# A helical minibinder on an ACT domain

The surface this binder covers is a stretch of β-sheet and its bordering loops, where exposed hydrophobic side chains lie among acidic and basic ones. It belongs to an ACT domain-containing protein from Desulfobulbales. The 68-residue minibinder lays its first and third helices against it.

Target sequence: MKSNFITTIYGSVFPGIIKSLAETTRSLGGEWLTSKVIKLDGQFAAIMNVVVEEQLEQRLKSSLTEKYPTLHFVYAPASVPLRAATKTINLVVDCIDRPGLTGDLSNILANLDICVEDMECKRFAMDGIGDTVFSARLTLAVPEAADSEIIAGEIEAMSEDVRVHVM

Starting binder: SPERRRALVDRVHDLLLVAEEWRRSGDEEAFLAGVRYLAKEFERRLGPAAERVAEQIQRYAIREQEAQ

Modelled complex:
Amino acid sequence: MKSNFITTIYGSVFPGIIKSLAETTRSLGGEWLTSKVIKLDGQFAAIMNVVVEEQLEQRLKSSLTEKYPTLHFVYAPASVPLRAATKTINLVVDCIDRPGLTGDLSNILANLDICVEDMECKRFAMDGIGDTVFSARLTLAVPEAADSEIIAGEIEAMSEDVRVHVM
Amino acid sequence: SPERRRALVDRVHDLLLVAEEWRRSGDEEAFLAGVRYLAKEFERRLGPAAERVAEQIQRYAIREQEAQ
């Protein structure tokens, strides 16, 4: 009987970390189904769905901890998705950075009942101008019938200096 | 001024889209040509600081490509 669970992994990056984790998991009878991996400023984080024979689950978990003492592992049961059929859209949002900006963006998305699956932010400070540009790449899960241009328009309405591009 | 801020955002937005296209296509020559064109247009509208923004975006795109 198969066990299906979510593991969250984080810690300091080292060479070959993704390959090492994948090979070790497979060697212990586990299989990655879905995964998201992030590296940021020398830190590693990943969330992955793992399937393994039920009798091997504890051995897999123990062996991962033993082999990677500098990584931290958190486990959760796998869940059935709450939303019906959805699609993914990708947006780029650019605007002048200001206090409350990300809160306003989050409120707009929440009011549209949109799940943010990924958000990558950068700030570009402008020497000699005094303004900073906030840039975000968003991956959104939206209903199949949703119109991406309508969603982009809602975000652009946040202020006069907001520019949105649907990828 | 609101007009200047909008012009700044528009120029950065366009540069980031050029960088995104490079990330997907791998066409470095088209990327560099686009960055040069936009940097000249931005300098005319925003002054010398716009060239530094184009350089920041170029370096960002290179780091993203090196990461994956």
């Amino acid at each position: 009987m198969k066990s299906n669970f979510i593991t969250t992994i984080y810690g300091s990056v080292f060479p070959g970390i993704i390959k090492s984790l994948a090979e070790t998991t497979r060697s212990l009878g586990g299989e990655w189904l879905t995964s998201k991996v992030i590296k940021l400023d020398g830190q590693f984080a990943a969330i992955m769905n793992v399937v393994v024979e039920e009798q091997l689950e504890q051995r897999l978990k123990s062996s991962l901890t033993e082999k990677y003492p500098t990584l931290h592992f958190v486990y959760a049961p796998a869940s059935v998705p709450l939303r019906a059929a959805t699609k993914t859209i990708n947006l780029v949002v650019d605007c002048i950075d200001r206090p409350g900006l990300t809160g306003d963006l989050s409120n707009i998305l929440a009011n549209l009942d949109i799940c943010v699956e990924d958000m990558e932010c950068k700030r570009f400070a402008m020497d000699g101008i005094g303004d900073t540009v906030f840039s975000a790449r968003l991956t959104l899960a939206v209903p199949e019938a949703a119109d991406s241009e309508i969603i982009a328009g809602e975000i652009e309405a946040m202020s006069e200096d907001v520019r949105v591009h649907v990828m | 001024s609101p007009e200047r801020r909008r012009a700044l955002v528009d120029r950065v937005h366009d540069l980031l889209l050029v960088a995104e296209e490079w990330r997907r296509s791998g066409d470095e020559e088209a990327f560099l040509a686009g960055v040069r064109y936009l940097a000249k247009e931005f300098e005319r509208r925003l002054g010398p600081a716009a060239e530094r923004v184009a350089e920041q975006i170029q370096r960002y795109a290179i780091r993203e490509q090196e990461a994956q």

All structures and binding changes here are computed, and none has been checked by experiment. Each step edits the working design, meaning the best one so far. Residues numbered up to 68 are the binder's, and those with higher numbers are the target's.

## The two contact helices

In the first helix, Leu8 rests against the target's Met126 and Val133, while Glu20 forms a salt bridge with Arg137 and touches Met167. After Leu8→Met and Glu20→Leu, how well does the binder bind? Probably far less well, by the prediction. No reliable placement emerges. Losing the charge pair is a plausible cause, though either edit could contribute.

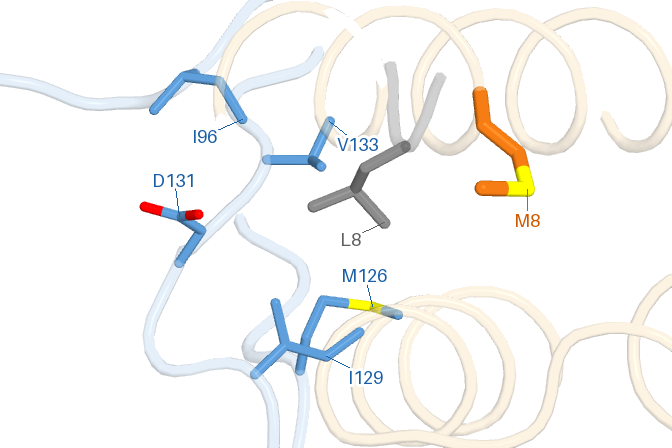
Leu8→Met overlaid on the earlier pose near Met126 and Val133, with the old side chain gray, the new one orange and target residues blue. In every panel, a dashed line is a polar contact in that particular model; some don't hold up in repeat predictions, and the text doesn't count them.

Arg24 has no steady partner. In the third helix, Arg52 pairs with Asp127, and Tyr60 hydrogen-bonds to Glu120 and leans on Lys122. Is the variant with Arg24→Ala, Arg52→Lys and Tyr60→Lys worse at binding? Yes, it is predicted to be worse. Its position is uncertain, but trading a ring for a positive charge beside Lys122 may be unfavorable.

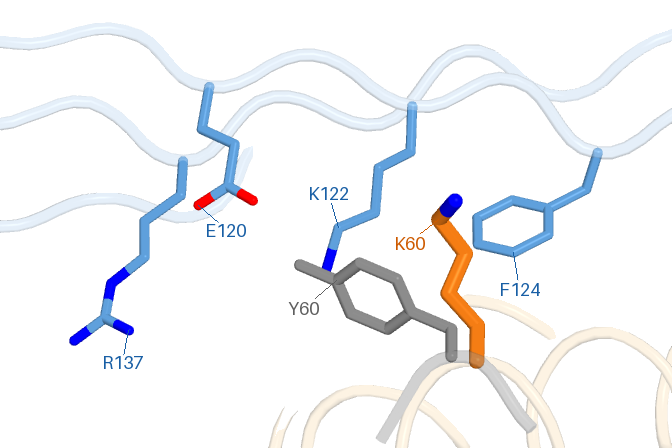
Tyr60→Lys with the target's Glu120, Lys122 and Phe124.

Arg5 lies against Ile96 and pairs with Asp131, and Arg6 pairs with Glu160. Can you say whether the binder attaches better after Arg5→Glu and Arg6→Glu? No, it is expected to attach far less well. The model finds no convincing arrangement, perhaps because acids now face acids.

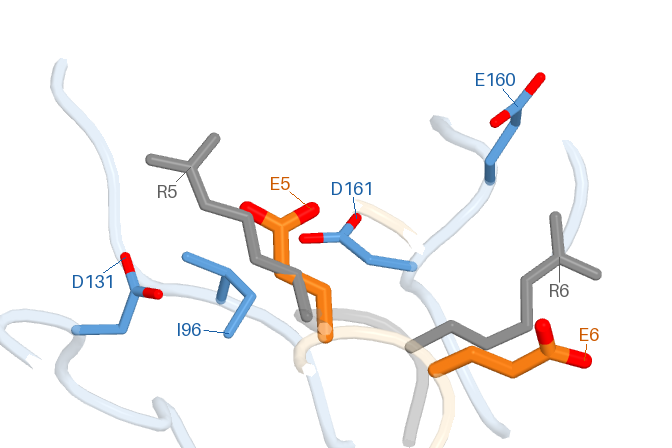
Arg5→Glu and Arg6→Glu overlaid on the earlier pose near Asp131 and Glu160.

Glu20→Val alone replaces the residue that meets Arg137 and Met167. Is the effect on affinity positive, negative or null? The computed effect is strongly negative, with no dependable pose. Valine cannot pair with arginine and suits helices poorly. Since leucine also fared badly here, the missing acid is the likelier common cause.

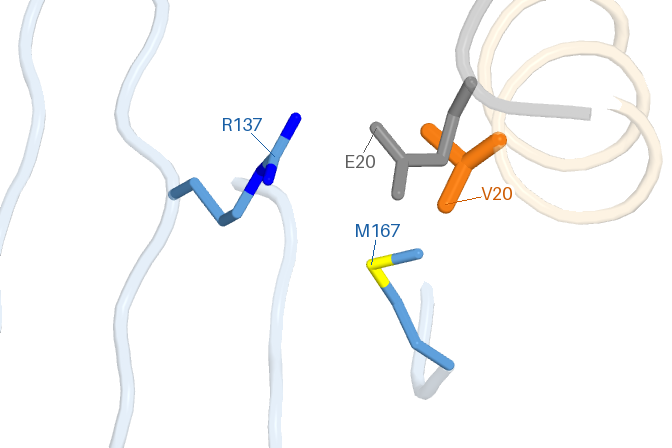
Glu20→Val overlaid on the earlier pose near Arg137 and Met167.

Leu16, in the first helix, sits against Phe124. How well does the binder bind after Leu16→Trp? Less well, the prediction suggests. The variant cannot be placed with confidence, and the large indole may simply not fit.

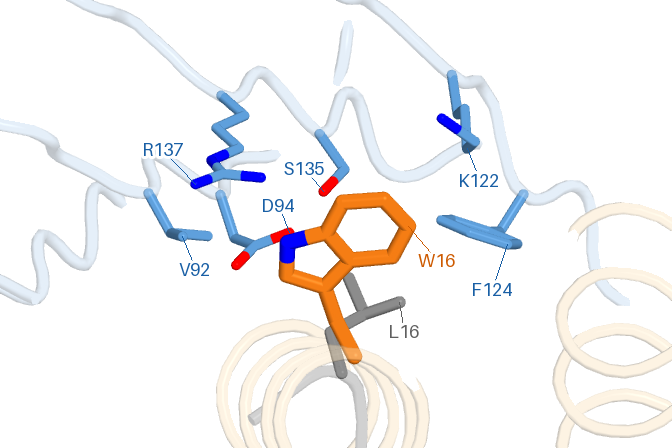
Leu16→Trp among the target's Asp94, Lys122, Phe124 and Ser135.

## The hydrophobic face and its edges

Leu17 touches Val92 and His165, and Ile57 in the third helix touches Phe124. Is the variant with Leu17→Met and Ile57→Leu a worse binder? No, it is predicted to be equivalent, and it is not adopted. Met17 keeps the same partners and Leu57 adds Met126, while nearby contacts shift and Arg6 trades its salt bridge for a backbone hydrogen bond. Similar hydrophobic side chains seem acceptable here.

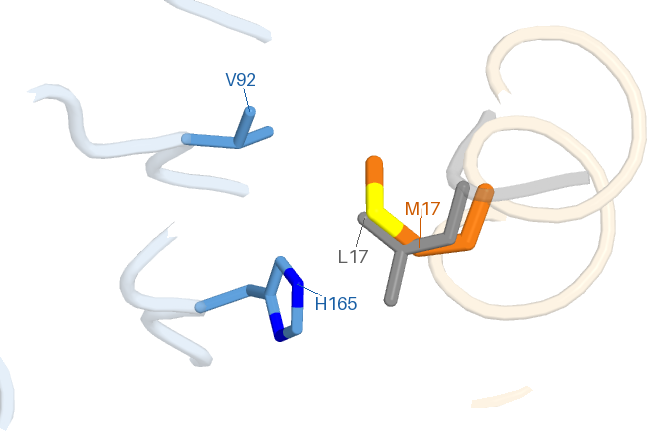
Leu17→Met beside Val92 and His165.

Arg23 lies near the like-charged Arg137, and Arg24 has no regular contact. Does the binder attach better after Arg23→Met and Arg24→Met? No, it is modelled as attaching far less well, without a trustworthy pose. Removing a repulsion might have helped, so the contacts do not explain this.

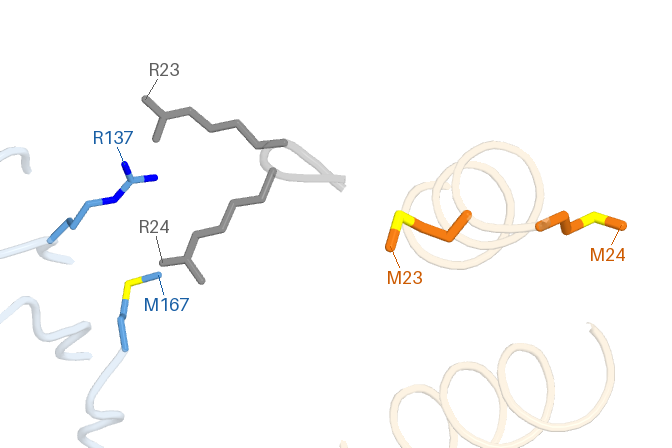
Arg23→Met and Arg24→Met overlaid on the earlier pose near Arg137 and Met167.

Ala50, in the third helix, only grazes Met126. Is the effect of Ala50→Trp positive, negative or null? Null, as computed, so alanine stays. Tryptophan also only brushes Met126, and its bulk apparently adds little. Elsewhere, Arg5 fits less closely against Asp131 and Arg6 loses its salt bridge.

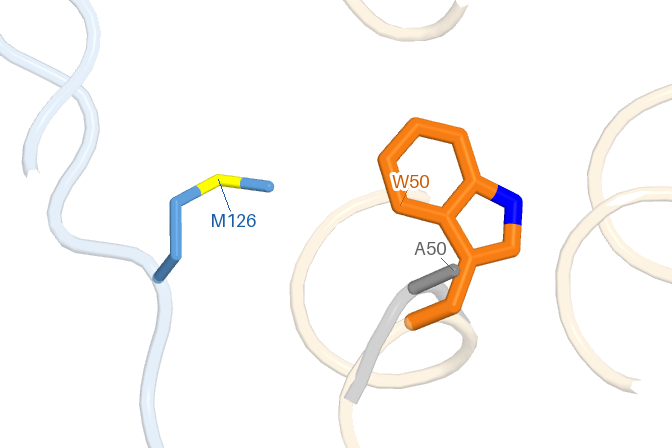
Ala50→Trp near Met126.

Leu8 contacts Met126 and Val133, while Glu64 in the third helix sits near another acid, Glu120. After Leu8→Tyr and Glu64→Lys, how well does the binder bind? Probably far less well, since the prediction drops sharply and leaves the pose unresolved. Tyrosine may crowd the hydrophobic patch, but the edits cannot be separated.

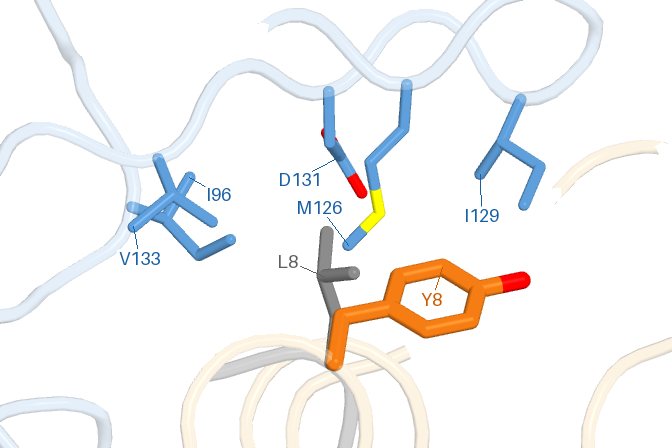
Leu8→Tyr with Ile96, Met126, Ile129 and Val133.

## The charged rim and the binder's body

Arg5 meets Ile96 and Asp131, Asp14 pairs with Arg163, and Arg44 in the second helix has no steady partner. Is the variant with Arg5→Gln, Asp14→Glu and Arg44→Glu worse at binding? No, it is predicted to be far better, and it becomes the working design. Gln5 keeps Ile96 and hydrogen-bonds to Asp131, Glu14 scarcely reaches Arg163, and Glu44 makes no lasting contact. Gln56 gains a hydrogen bond to the backbone of Ala125. Better helix stability or charge balance might contribute, but no single edit can be credited.

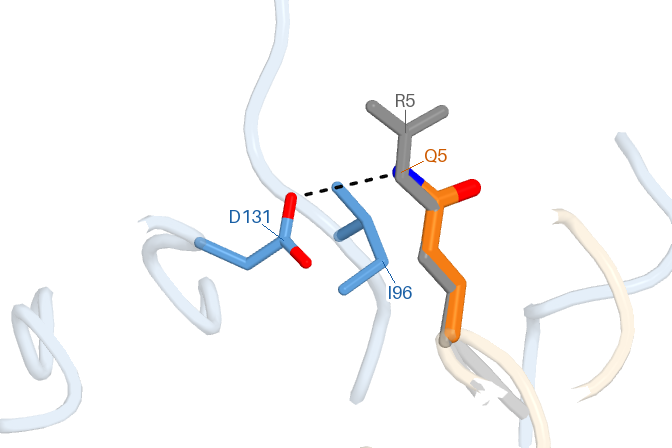
Arg5→Gln beside Ile96 and Asp131.

Tyr60 now lies against Lys122 and Phe124. Can you say whether Tyr60→Arg makes the binder attach better? No, it is expected to attach far less well, and its placement becomes doubtful. As with lysine earlier, a positive side chain seems a poor substitute for a ring beside Lys122.

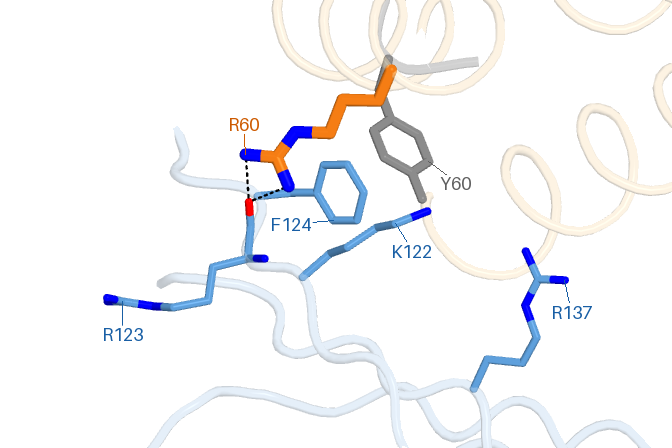
Tyr60→Arg with Lys122, Arg123 and Phe124.

Arg6 touches Glu160 and Asp161, forming a salt bridge with the former. Is the effect of Arg6→His positive, negative or null? Strongly negative, in the prediction. Histidine touches both acids without the bridge, and contacts of Leu8, Val9 and His13 slip, though Gln5 and Leu17 gain some. Earlier variants lost this bridge harmlessly while keeping arginine, so its reach and overall charge may matter more than the exact pairing.

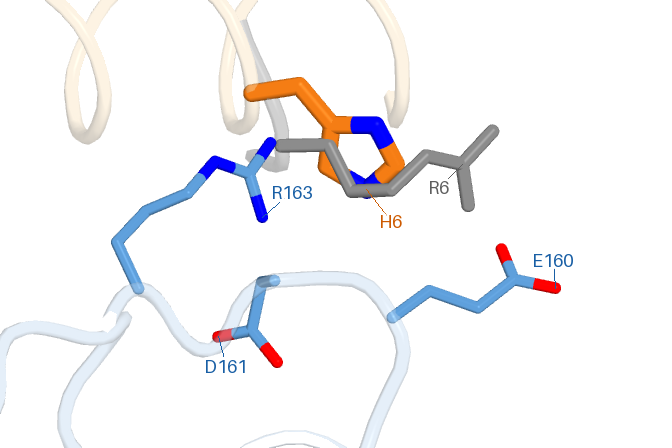
Arg6→His near Glu160, Asp161 and Arg163.

Asp10, in the first helix, pairs with Arg163. After Asp10→Glu, how well does the binder bind? Less well, according to the model. The salt bridge survives, so the contacts offer no explanation, though the shorter acid may hold it in better geometry.

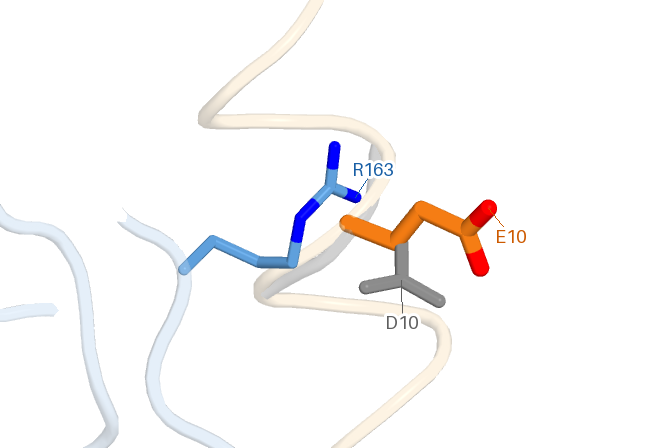
Asp10→Glu beside Arg163.

Trp22, also in the first helix, makes no steady contact with the target. Is the Trp22→Tyr variant worse at binding? No, it is predicted to be better, and the edit is carried forward. Tyrosine has no target partner either, so any benefit is presumably indirect, perhaps through the binder's own fold.

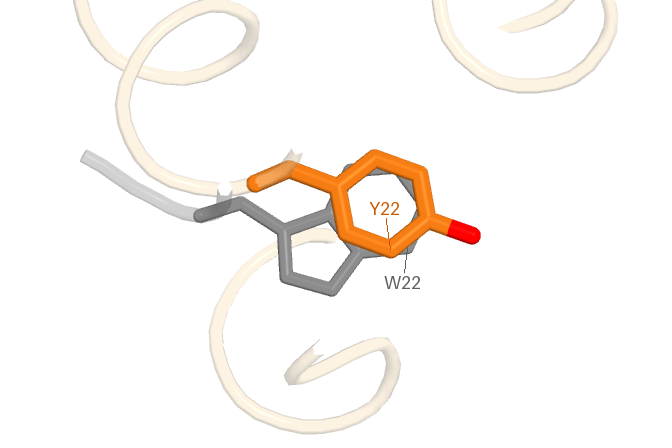
Trp22→Tyr, with no target residue close enough to draw.

## The central histidine and the surrounding helices

His13 hydrogen-bonds to Asp94 and nestles against Arg163, Val164 and His165. Asp10 pairs with Arg163, and Leu17 touches His165. Does the binder attach better after Asp10→Glu, His13→Arg and Leu17→Lys? No, it is computed to attach far less well, with no settled pose. Asp10→Glu was already unfavorable alone, and new positive charges near Arg163 may add to the cost.

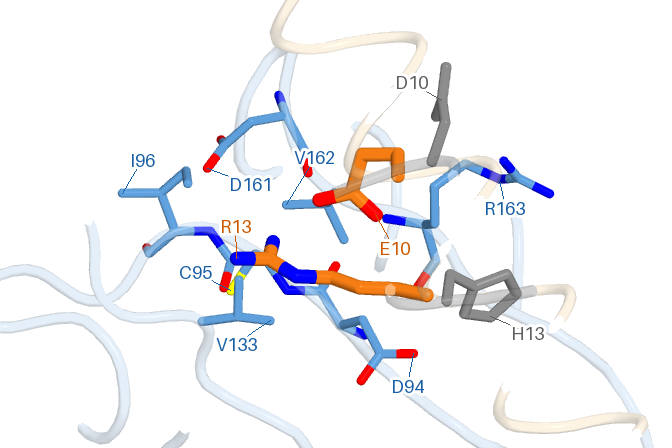
His13→Arg and Asp10→Glu overlaid on the earlier pose near Asp94, Asp161 and Arg163.

His13→Ser alone shrinks the residue lying between Asp94 and the strand from Arg163 to His165. Is the effect positive, negative or null? The predicted effect is strongly negative. Serine hydrogen-bonds to Asp94 and His165 but loses the ring's close fit against that strand. Hydrogen bonds apparently cannot replace a shape that fills the site.

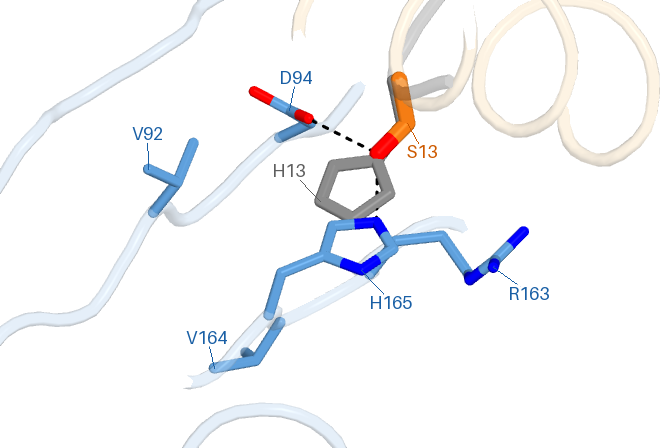
His13→Ser with Asp94, Arg163, Val164 and His165.

Glu20 meets Arg137 and Met167, Arg52 now just skims Asp127 and Gly128, and Glu64 is near Glu120. After Glu20→Arg, Arg52→Glu and Glu64→Ser, how well does the binder bind? Far less well, the model suggests. Arg20 turns to Val92 and Ser135, and Ser64 has no steady partner. Glu52 hydrogen-bonds to the loop backbone but sits near the acidic Asp127. The lost Arg137 bridge is a likely contributor, given Glu20→Val.

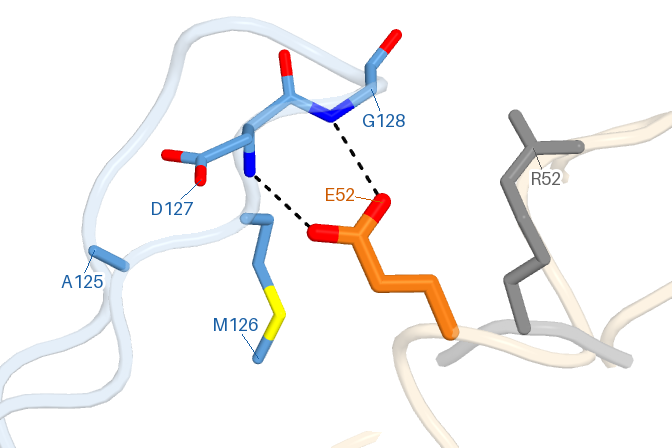
Arg52→Glu beside Met126, Asp127 and Gly128.

Arg6 pairs with Glu160, His13 fills its site by Asp94, and Glu28 in the second helix has no regular partner. Is the variant with Arg6→Glu, His13→Ser and Glu28→Arg worse at binding? Yes, it is predicted to be far worse, and no clear binding mode appears. His13→Ser could suffice as an explanation, and Glu6 would also face acids.

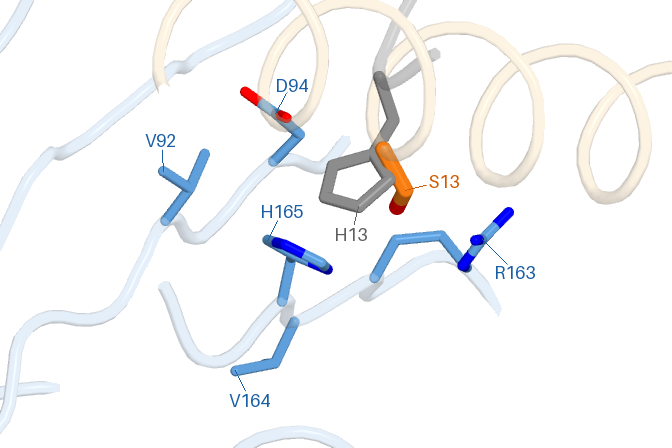
His13→Ser overlaid on the earlier pose near Asp94, Arg163 and His165.

Neither Arg11 in the first helix nor Phe42 in the second steadily touches the target. Can you say whether the binder attaches better after Arg11→Met and Phe42→Tyr? Yes, it is expected to attach better, and both edits are kept. Neither new residue gains a partner, while Val9 loses touch with Arg163 and Glu20 with Met167. The contacts do not account for the gain, which may arise within the binder.

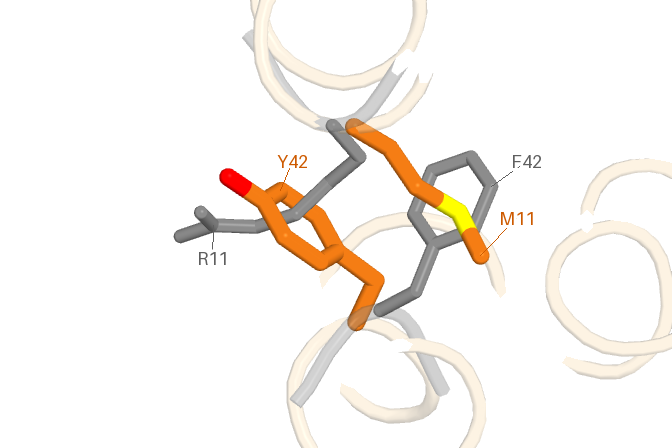
Arg11→Met and Phe42→Tyr, with no target residue close enough to draw.

## What this surface asks of a binder

The best design carries Arg5→Gln, Arg11→Met, Asp14→Glu, Trp22→Tyr, Phe42→Tyr and Arg44→Glu. It is predicted to bind far better than the starting design, and its interface is modelled with confidence.

Final binder: SPERQRALVDMVHELLLVAEEYRRSGDEEAFLAGVRYLAKEYEERLGPAAERVAEQIQRYAIREQEAQ

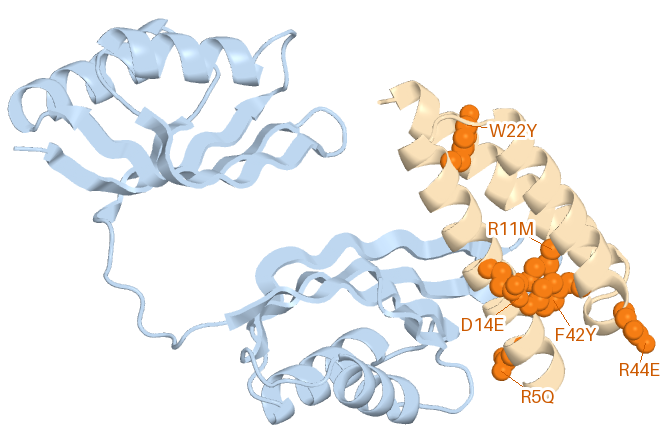
The final complex, with the target pale blue, the binder pale orange and side chains that differ from the start as orange spheres.

The predictions favor a first helix with modest hydrophobic side chains on the sheet: Leu8 and Val12 at Val133, Val9 at Ile96, Leu16 at Phe124 and Leu17 at His165. His13 supplies both a hydrogen bond to Asp94 and a ring that fills its site. Around these, the favored charges are Arg6 by Glu160, the short Asp10 by Arg163 and Glu20 by Arg137, while neutral Gln5 serves at Asp131. The third helix adds Ala49, Val53 and Ile57 over Ile129, Met126 and Phe124, with Gln56 bonding to the target's backbone and an aromatic Tyr60 against Lys122.

The predictions disfavor removing the acid at 20, shortening the side chain at 6 or 13, lengthening it at 10, placing tryptophan at 16 or putting a positive charge at 60. Bulk at 8 and loss of the arginines at 23 and 24 are suspect, though tested only in combinations. Every predicted gain leaves the central contact residues in place and edits the rim or the binder's body.